Side-chain replacements in a minibinder against a bacterial nicotinate-nucleotide adenylyltransferase

The starting design is a helical minibinder of 65 residues, set against a probable nicotinate-nucleotide adenylyltransferase from bacteria. All structures and effects described here come from prediction, and none has been confirmed by experiment.

Target sequence: MRLGVLGGSFNPIHHGHLIIARRAAEELRLDRMLLVPTWITPLKSPREIAPGPDRLRMVRLAIRGDDRLDASDIELRRGGVSYTVDTMRALAASGRKLHFVIGSDSLEKIEEWKEIRELARLVTFGIVTRPSYEGLRVPKYIVYRRVAAPLVDISSTEIRERVRRRRSVRYLVPDAVDRYIRRKGLYGGSH

Starting design: MKFDLEYYNQLSESDRKFIEKLMKKNGQTMDEFKEYANLVFAEVEKRGLTPPIGDVFQQFQRADL

Predicted starting complex, target first:
């Protein structure tokens, strides 16, 4: 089984994430792409952070009906800081080929990641770039494949701001995610 | 371990520049960045470990593409 992992805060998940996840699954020939919400996110305030259970729910809503995408609460159940090597080690089972998907921006400080050389032995990296991108500089010990994707300039930060200002997020997120955000009053828009 | 001005000034120029890049990307002030970094430090210290600055970087780099 070829398993891929895309980590993120997913706060909220949006179409940019889905495009990347689906394209990576195809380019890497994955049997499954696992979306893994983080427990800790680099955000300013509680108003900008949906609880982990809500973020997981929104991921599941967004991927409903896609038989290649799945979600895991492995980091949420662990709590606290998660390191990619620990998550991938826990997902390593007999007979699985692991892929870890990152954006090219993550390469800049990747050698400072906890146990990066061990992580590089556990996984093949999928490095997401726009189709015209060139000049990847990847440490020699990292086994990787490039994932060319039509990157769309959608950000969770913009989505949260639009919700706060009671502006539409239609076409930025799946409709089910939009409805969930409004129903739960996430990001300060309904209060 | 505390992420404060003394800690920040002892970092390499490369690490300080990377922090500035992260702050700009996320619309954070230095005080907001320090608050987050100290949250990460505190969580790592609960495990009996001393947090390197790379732990903070990894959390940002994993959060969104």
């Amino acid at each position: 089984m070829r398993l891929g992992v895309l980590g993120g805060s997913f706060n909220p998940i949006h179409h940019g994430h889905l495009i990347i996840a689906r394209r990576a699954a195809e380019e890497l020939r994955l049997d499954r792409m696992l979306l893994v919400p983080t427990w800790i996110t680099p955000l300013k305030s509680p108003r900008e952070i949906a609880p982990g259970p809500d973020r997981l729910r929104m991921v599941r809503l967004a991927i409903r009906g896609d038989d290649r995408l799945d979600a895991s609460d492995i980091e949420l159940r662990r709590g606290g800081v998660s390191y990619t090597v620990d998550t991938m080690r826990a997902l390593a089972a007999s007979g699985r080929k692991l892929h870890f998907v990152i954006g090219s921006d993550s390469l800049e400080k990747i050698e400072e990641w906890k146990e990066i050389r061990e992580l590089a032995r556990l996984v093949t990296f999928g490095i997401v770039t726009r189709p015209s991108y060139e000049g990847l500089r990847v440490p020699k010990y990292i086994v990787y494949r490039r994932v060319a994707a039509p990157l769309v300039d959608i950000s969770s930060t913009e989505i949260r701001e639009r919700v706060r200002r009671r502006r539409s997020v239609r076409y930025l997120v799946p409709d089910a995610v939009d409805r969930y955000i409004r129903r739960k009053g996430l990001y300060g828009g309904s209060h | 371990m505390k992420f404060d001005l003394e800690y920040y000034n002892q970092l390499s120029e490369s690490d300080r520049k990377f922090i500035e890049k992260l702050m700009k990307k996320n619309g954070q002030t230095m005080d907001e960045f320090k608050e987050y970094a100290n949250l990460v430090f505190a969580e790592v210290e609960k495990r009996g470990l001393t947090p390197p600055i790379g732990d903070v970087f990894q959390q940002f780099q994993r959060a969104d593409l």

The binder meets the target mainly through three helices. Helix 2 lies against a charged patch, where binder D15 and K21 form salt bridges with target K109 and E108, and binder F18 rests on both. Helix 3 covers two target loops, placing Y36 against target I40, T41 and P42, and E43, V44 and R47 against target V81. Helix 4 makes hydrogen bonds to target S9, S82, Y83, T84, S106, W113 and K114, and its R62 pairs with target E75. At the end of the binder chain, L65 touches target L6 and I20.

Each step is compared with the baseline, the best design up to that point. Replacements are numbered by binder position.

Step 1. Q58E/A63S/L65F, which alters helix 4 and the terminal residue, is predicted to strengthen binding. Binder E58 keeps the glutamine's hydrogen bonds to target T84 and the K114 backbone, along with its packing on W113. It adds a bond to the T84 backbone and contact with Y83. Binder S63 lies against target G8, giving up the alanine's backbone bonds to S9 and its contact with P42, while binder R62 loses its packing on target W113. Binder F65 still touches target L6 and I20 but also reaches I102, G103 and V128. A larger ring plausibly fills this hydrophobic pocket better than leucine, although the gain cannot be assigned to any one replacement. All three enter the baseline.

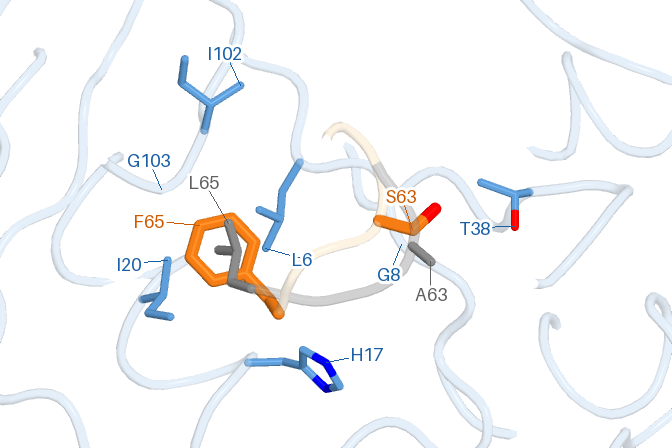
L65F and A63S near target L6, G8, I20, I102 and G103, with old side chains in gray, new ones in orange and target residues in blue. The close-ups each come from a single predicted structure, whose polar contacts are dashed; the description keeps to bonds found in a majority of the models.

Step 2. L39R, in helix 3, leaves predicted binding essentially unchanged. The leucine packs against target I40, whereas the arginine forms a hydrogen bond to the backbone of target L43. A hydrophobic contact appears to be traded for a polar one of similar worth. The baseline keeps leucine.

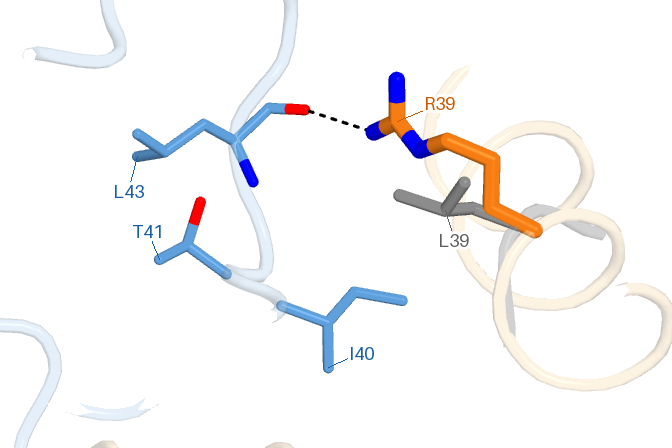
L39R beside target I40, T41 and L43.

Step 3. E58W, in helix 4, is computed to be strongly unfavorable. The glutamate lies against target Y83 and W113 while accepting hydrogen bonds from T84 and the backbone of K114. With tryptophan, the prediction finds no reliable placement for the binder. The indole ring cannot accept those bonds and is probably too bulky for the space, even with aromatic neighbors available.

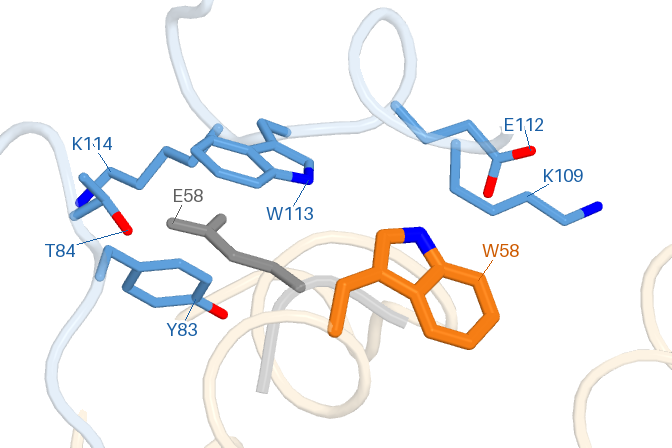
E58W among target Y83, T84, W113 and K114.

Step 4. E58N comes out far behind in the prediction. The asparagine bonds to the backbone of target S82 and loses the glutamate's contacts with Y83, T84, W113 and K114. Binder Q61 also loses its bond to the backbone of target S106. Polarity alone is evidently insufficient, and the shorter side chain may be unable to reach the original partners.

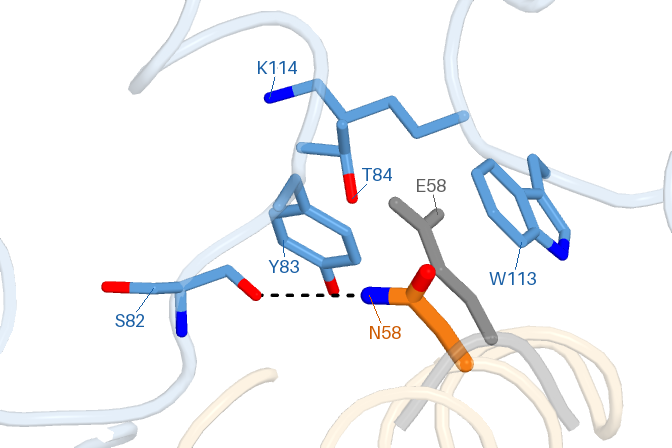
E58N with target S82, Y83, T84, W113 and K114.

Step 5. E58D is predicted to weaken binding greatly. Aspartate retains the charge, a hydrogen bond to target T84 and packing on W113, but it misses Y83 and the backbones of T84 and K114. Since it differs from glutamate by one methylene group, reach is the likely requirement. Glutamine and glutamate, which share a length, both bond to target K114, and neither shorter residue does. E58 stays.

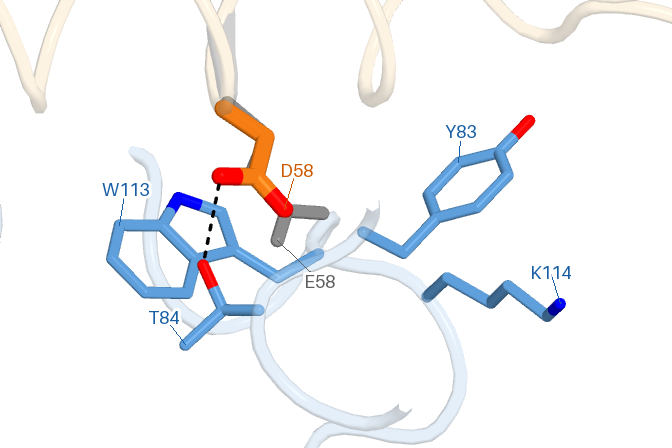
E58D near target Y83, T84, W113 and K114.

Step 6. With Q61K, also in helix 4, the design falls far behind in the prediction. The glutamine packs among target S106, K109 and W113 and forms hydrogen bonds with S106 and W113. The lysine variant has no dependable bound arrangement. An amide can both donate and accept hydrogen bonds, whereas lysine's amino group only donates and would bring a positive charge close to target K109. Either difference could contribute.

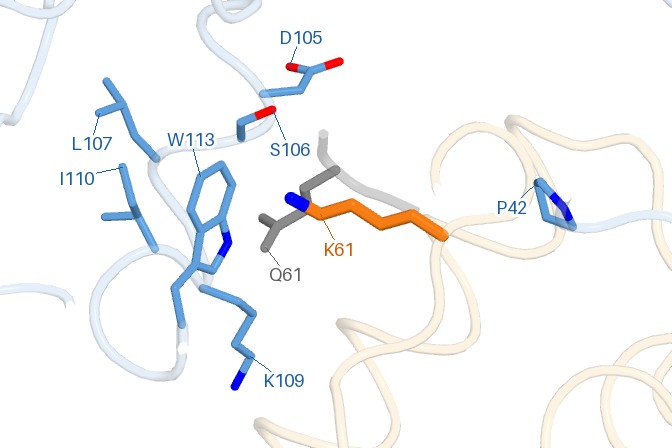
Q61K laid onto the earlier design's pose, near target S106, K109 and W113.

Step 7. Y36Q/R47K/R62K, spanning helices 3 and 4, is computed to be highly unfavorable. In the baseline, binder Y36 covers target I40, T41 and P42, binder R47 bonds to the V81 backbone, and binder R62 engages E75 and T84. The variant cannot be placed with confidence. Glutamine lacks the tyrosine's flat packing surface, and lysine preserves arginine's charge without its broad, hydrogen-bonding guanidinium group. The step does not reveal which loss matters most.

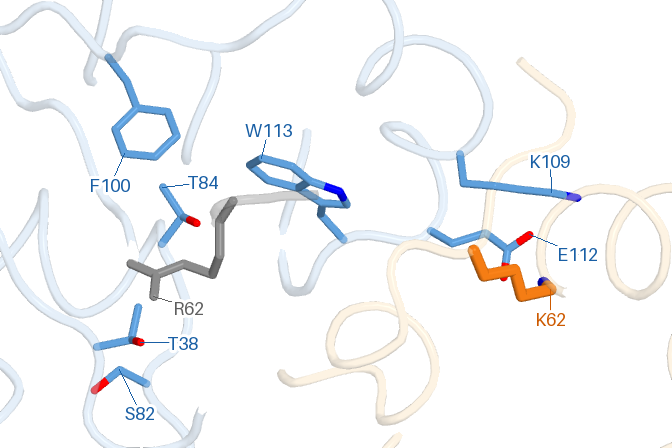
R62K laid onto the earlier design's pose, with target T38, S82, T84, F100 and W113.

Step 8. F18V/K21Y/E35A, in helices 2 and 3, is predicted to weaken binding severely. How this variant would sit on the target is uncertain. Valine offers less surface than the phenylalanine that lies on target E108 and K109, and tyrosine cannot reproduce the salt bridge from binder K21 to target E108. Binder E35 only grazes target K44. The helix 2 replacements are thus the likelier causes, though their effects are not separated.

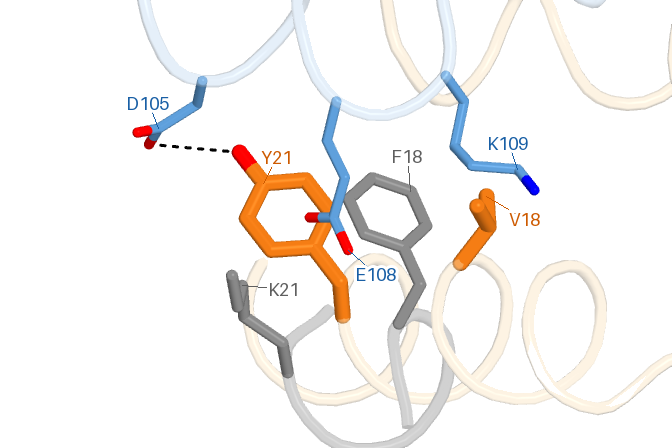
F18V and K21Y facing target D105, E108 and K109.

Step 9. D55S, in helix 4, comes out behind in the prediction. The aspartate packs on target Y83 and forms a hydrogen bond with it, while the serine instead makes a backbone-to-backbone bond with target E112. Binder P52 and G54 also gain contact with E112, and binder R62 with target F100. However, binder F18 leaves target E108, and binder F57 leaves K109 and E112. The new contacts apparently fail to repay the loss of the Y83 bond and the aromatic packing, so D55 remains.

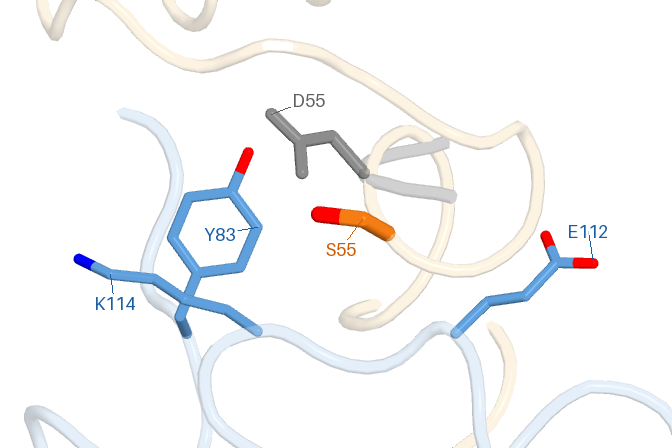
D55S near target Y83, E112 and K114.

Step 10. For F65R, at the binder's terminus, the computed effect is strongly unfavorable. The phenylalanine occupies the pocket formed by target L6, I20, I102, G103 and V128, and the arginine variant yields no trustworthy model of the complex. Burying a charge among these nonpolar residues would be costly. That reading agrees with both leucine and phenylalanine being accommodated here.

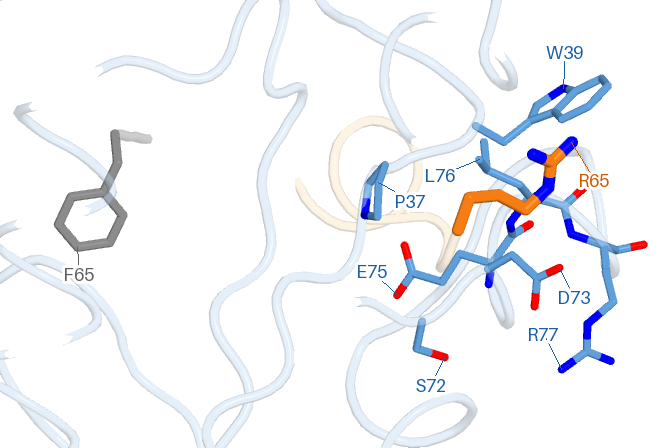
F65R laid onto the earlier design's pose, shown with target P37, W39, E75, L76 and R77.

Step 11. E43L, in helix 3, is predicted to weaken binding by a wide margin. The glutamate rests against target I40, G80 and V81, and with leucine the binder has no well-defined position. These contacts do not explain the result, since nonpolar neighbors might be expected to suit leucine.

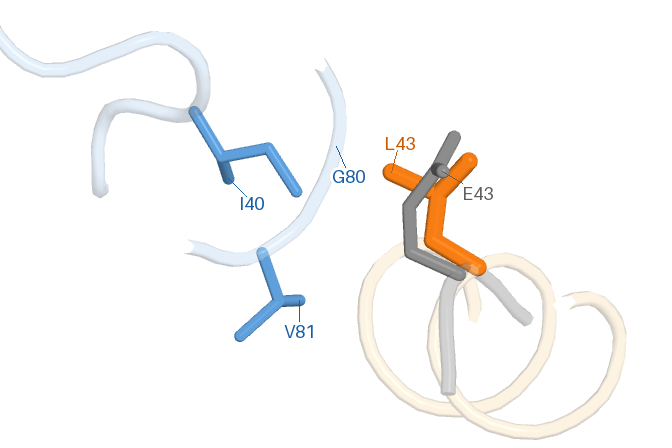
E43L laid onto the earlier design's pose, beside target I40, G80 and V81.

Step 12. S14K, in helix 2, comes out far behind in the prediction. The serine forms a hydrogen bond with target K109, but the lysine makes only marginal contact with it, and the binder shifts on the target. A small hydrogen-bond acceptor has given way to a long, positive side chain, so repulsion from K109 is a reasonable explanation.

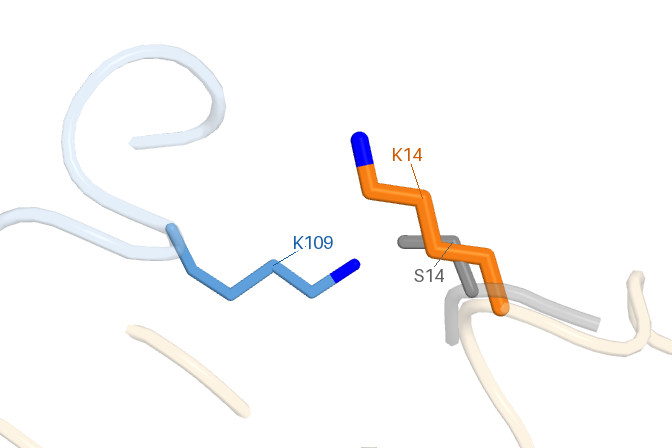
S14K next to target K109.

Step 13. F60W, in helix 4, is computed to be favorable. Both rings pack on target P42. Elsewhere, binder S63 gains a backbone-to-backbone bond with target S9, and binder Q61 loses its packing on target W113. Proline stacks well against aromatic faces, and the broader indole may cover it more fully or seat the end of the helix better. W60 is carried into the baseline.

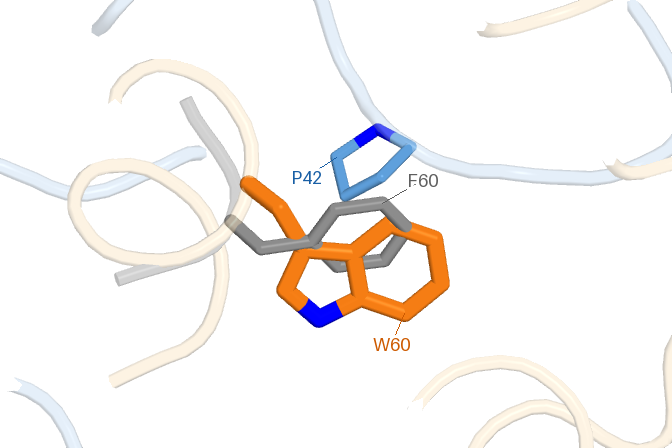
F60W against target P42.

Step 14. E43K is predicted to weaken binding sharply. In the current baseline the glutamate touches target W39, I40, G80 and V81, of which lysine keeps only V81. Binder R47 loses its bond to the target V81 backbone, and binder S63 its bond to target S9. Binder E43 has no salt bridge to the target, but it sits one helical turn from binder R47 and may help orient that arginine. Neither lysine nor leucine could supply the negative charge for such a role, which remains an inference.

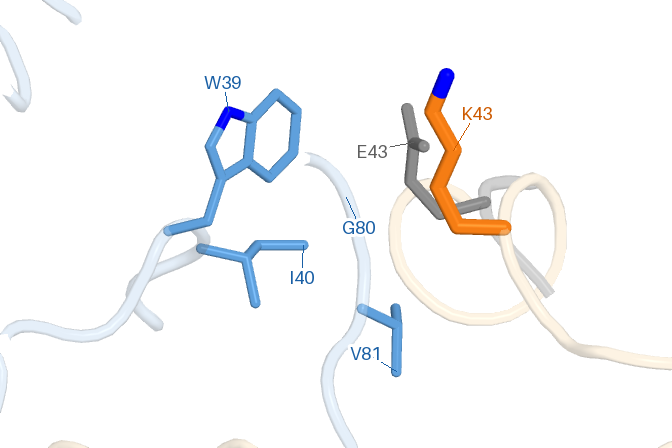
E43K with target W39, I40, G80 and V81.

Step 15. E43K/Q59Y/Q61Y, across helices 3 and 4, finishes far behind in the prediction. Binder K43 again touches only target V81. Binder Y59 keeps the glutamine's contact with V81 but lacks its bond to the S82 backbone, and binder Y61 merely brushes target S106 and W113, where glutamine forms hydrogen bonds. The binder moves, with its Y36 leaving target P42 and its V44 and R47 leaving V81. Because E43K alone already carries a large predicted penalty, neither tyrosine can be judged from this step.

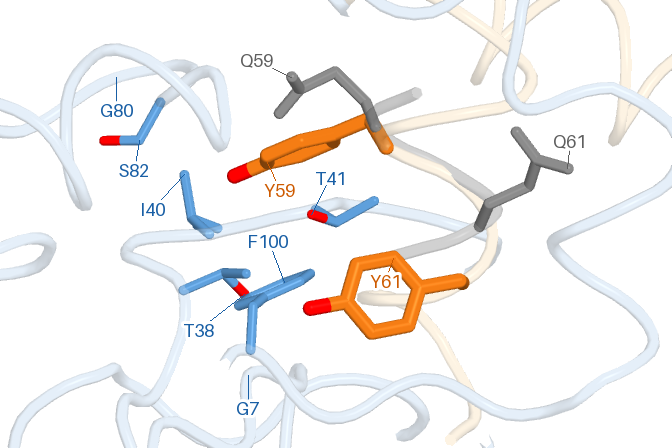
Q61Y and Q59Y with target G7, T38, I40, T41, S82 and F100.

Step 16. Q59F, in helix 4, is predicted to strengthen binding. The glutamine packs on target V81 and bonds to the S82 backbone. Phenylalanine gives up that bond but spreads across target I40, V81, S82 and Y83. Binder L39 gains contact with target I40, while binder E43 loses I40 and G80 and binder V44 loses V81. Broad packing between the two target loops seems to be worth more than the hydrogen bond. The tyrosine tried here came with other replacements, so it does not rule out a preference for rings. F59 joins the baseline.

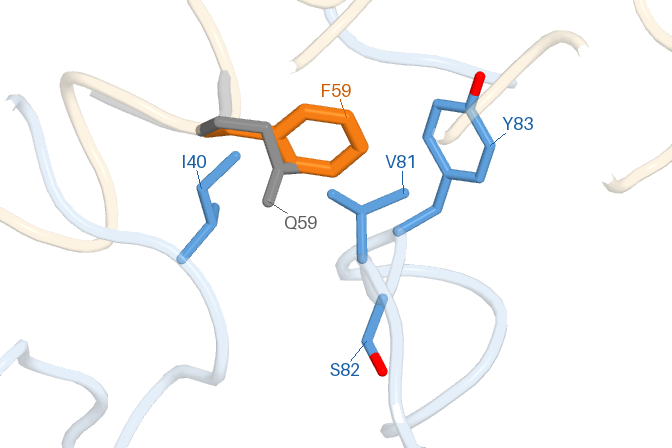
Q59F among target I40, V81, S82 and Y83.

Step 17. F18H, in helix 2, is computed to be very unfavorable. The phenylalanine lies on target E108 and K109, and the histidine variant cannot be positioned reliably. Although these target residues are charged, their side chains have nonpolar stems that a phenyl ring can cover. Histidine is smaller and more polar, and probably does so less well. This is consistent with the result for the combination containing F18V.

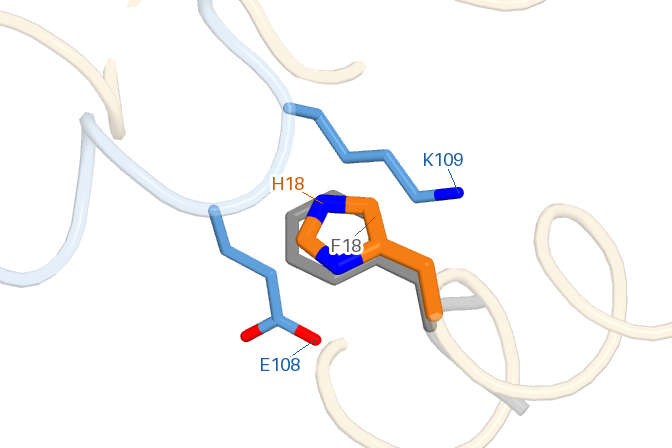
F18H laid onto the earlier design's pose, next to target E108 and K109.

The best design overall is the baseline from step 16, which carries Q58E/Q59F/F60W/A63S/L65F. It comes out far ahead of the starting design in the prediction, and its interface is modelled with confidence.

Final design: MKFDLEYYNQLSESDRKFIEKLMKKNGQTMDEFKEYANLVFAEVEKRGLTPPIGDVFEFWQRSDF

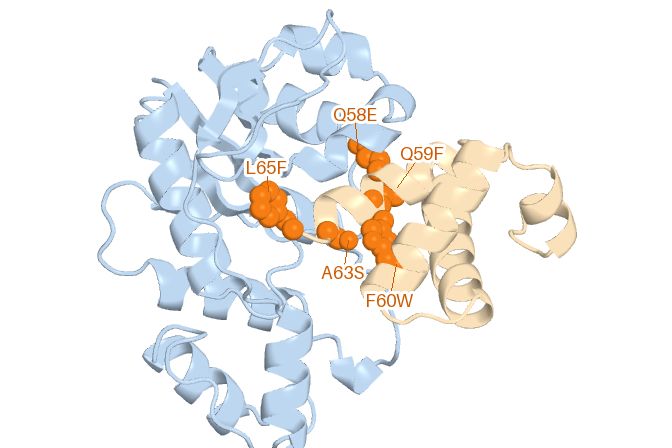
The whole final complex, with the target in pale blue, the binder in pale orange and the side chains that differ from the start as orange spheres.

Against this target, the predictions favor a binder whose helix 4 and terminus combine aromatic packing with closely fitted polar groups. Phenylalanine at binder position 59 suits the surface around target I40, V81 and Y83, and tryptophan at 60 suits target P42. Position 65 calls for a hydrophobic residue in the pocket of target L6, I20 and I102, with phenylalanine adopted as part of a combination. Among the polar positions, 58 needs the reach of glutamate to span target T84 and K114, glutamine at 61 fits target S106 and W113, and aspartate at 55 fits target Y83.

On the supporting helices, the predictions favor keeping serine at binder position 14 and phenylalanine at 18 against target K109, and glutamate at 43 beside target V81. Binder K21, Y36, R47 and R62 are also worth retaining, though they are replaced only in groups, while position 39 accepts either leucine or arginine. The changes to avoid are a shorter or much bulkier side chain at 58, lysine near target K109, arginine in the hydrophobic pocket, a smaller or more polar residue at 18, and loss of the acid at 43 or 55.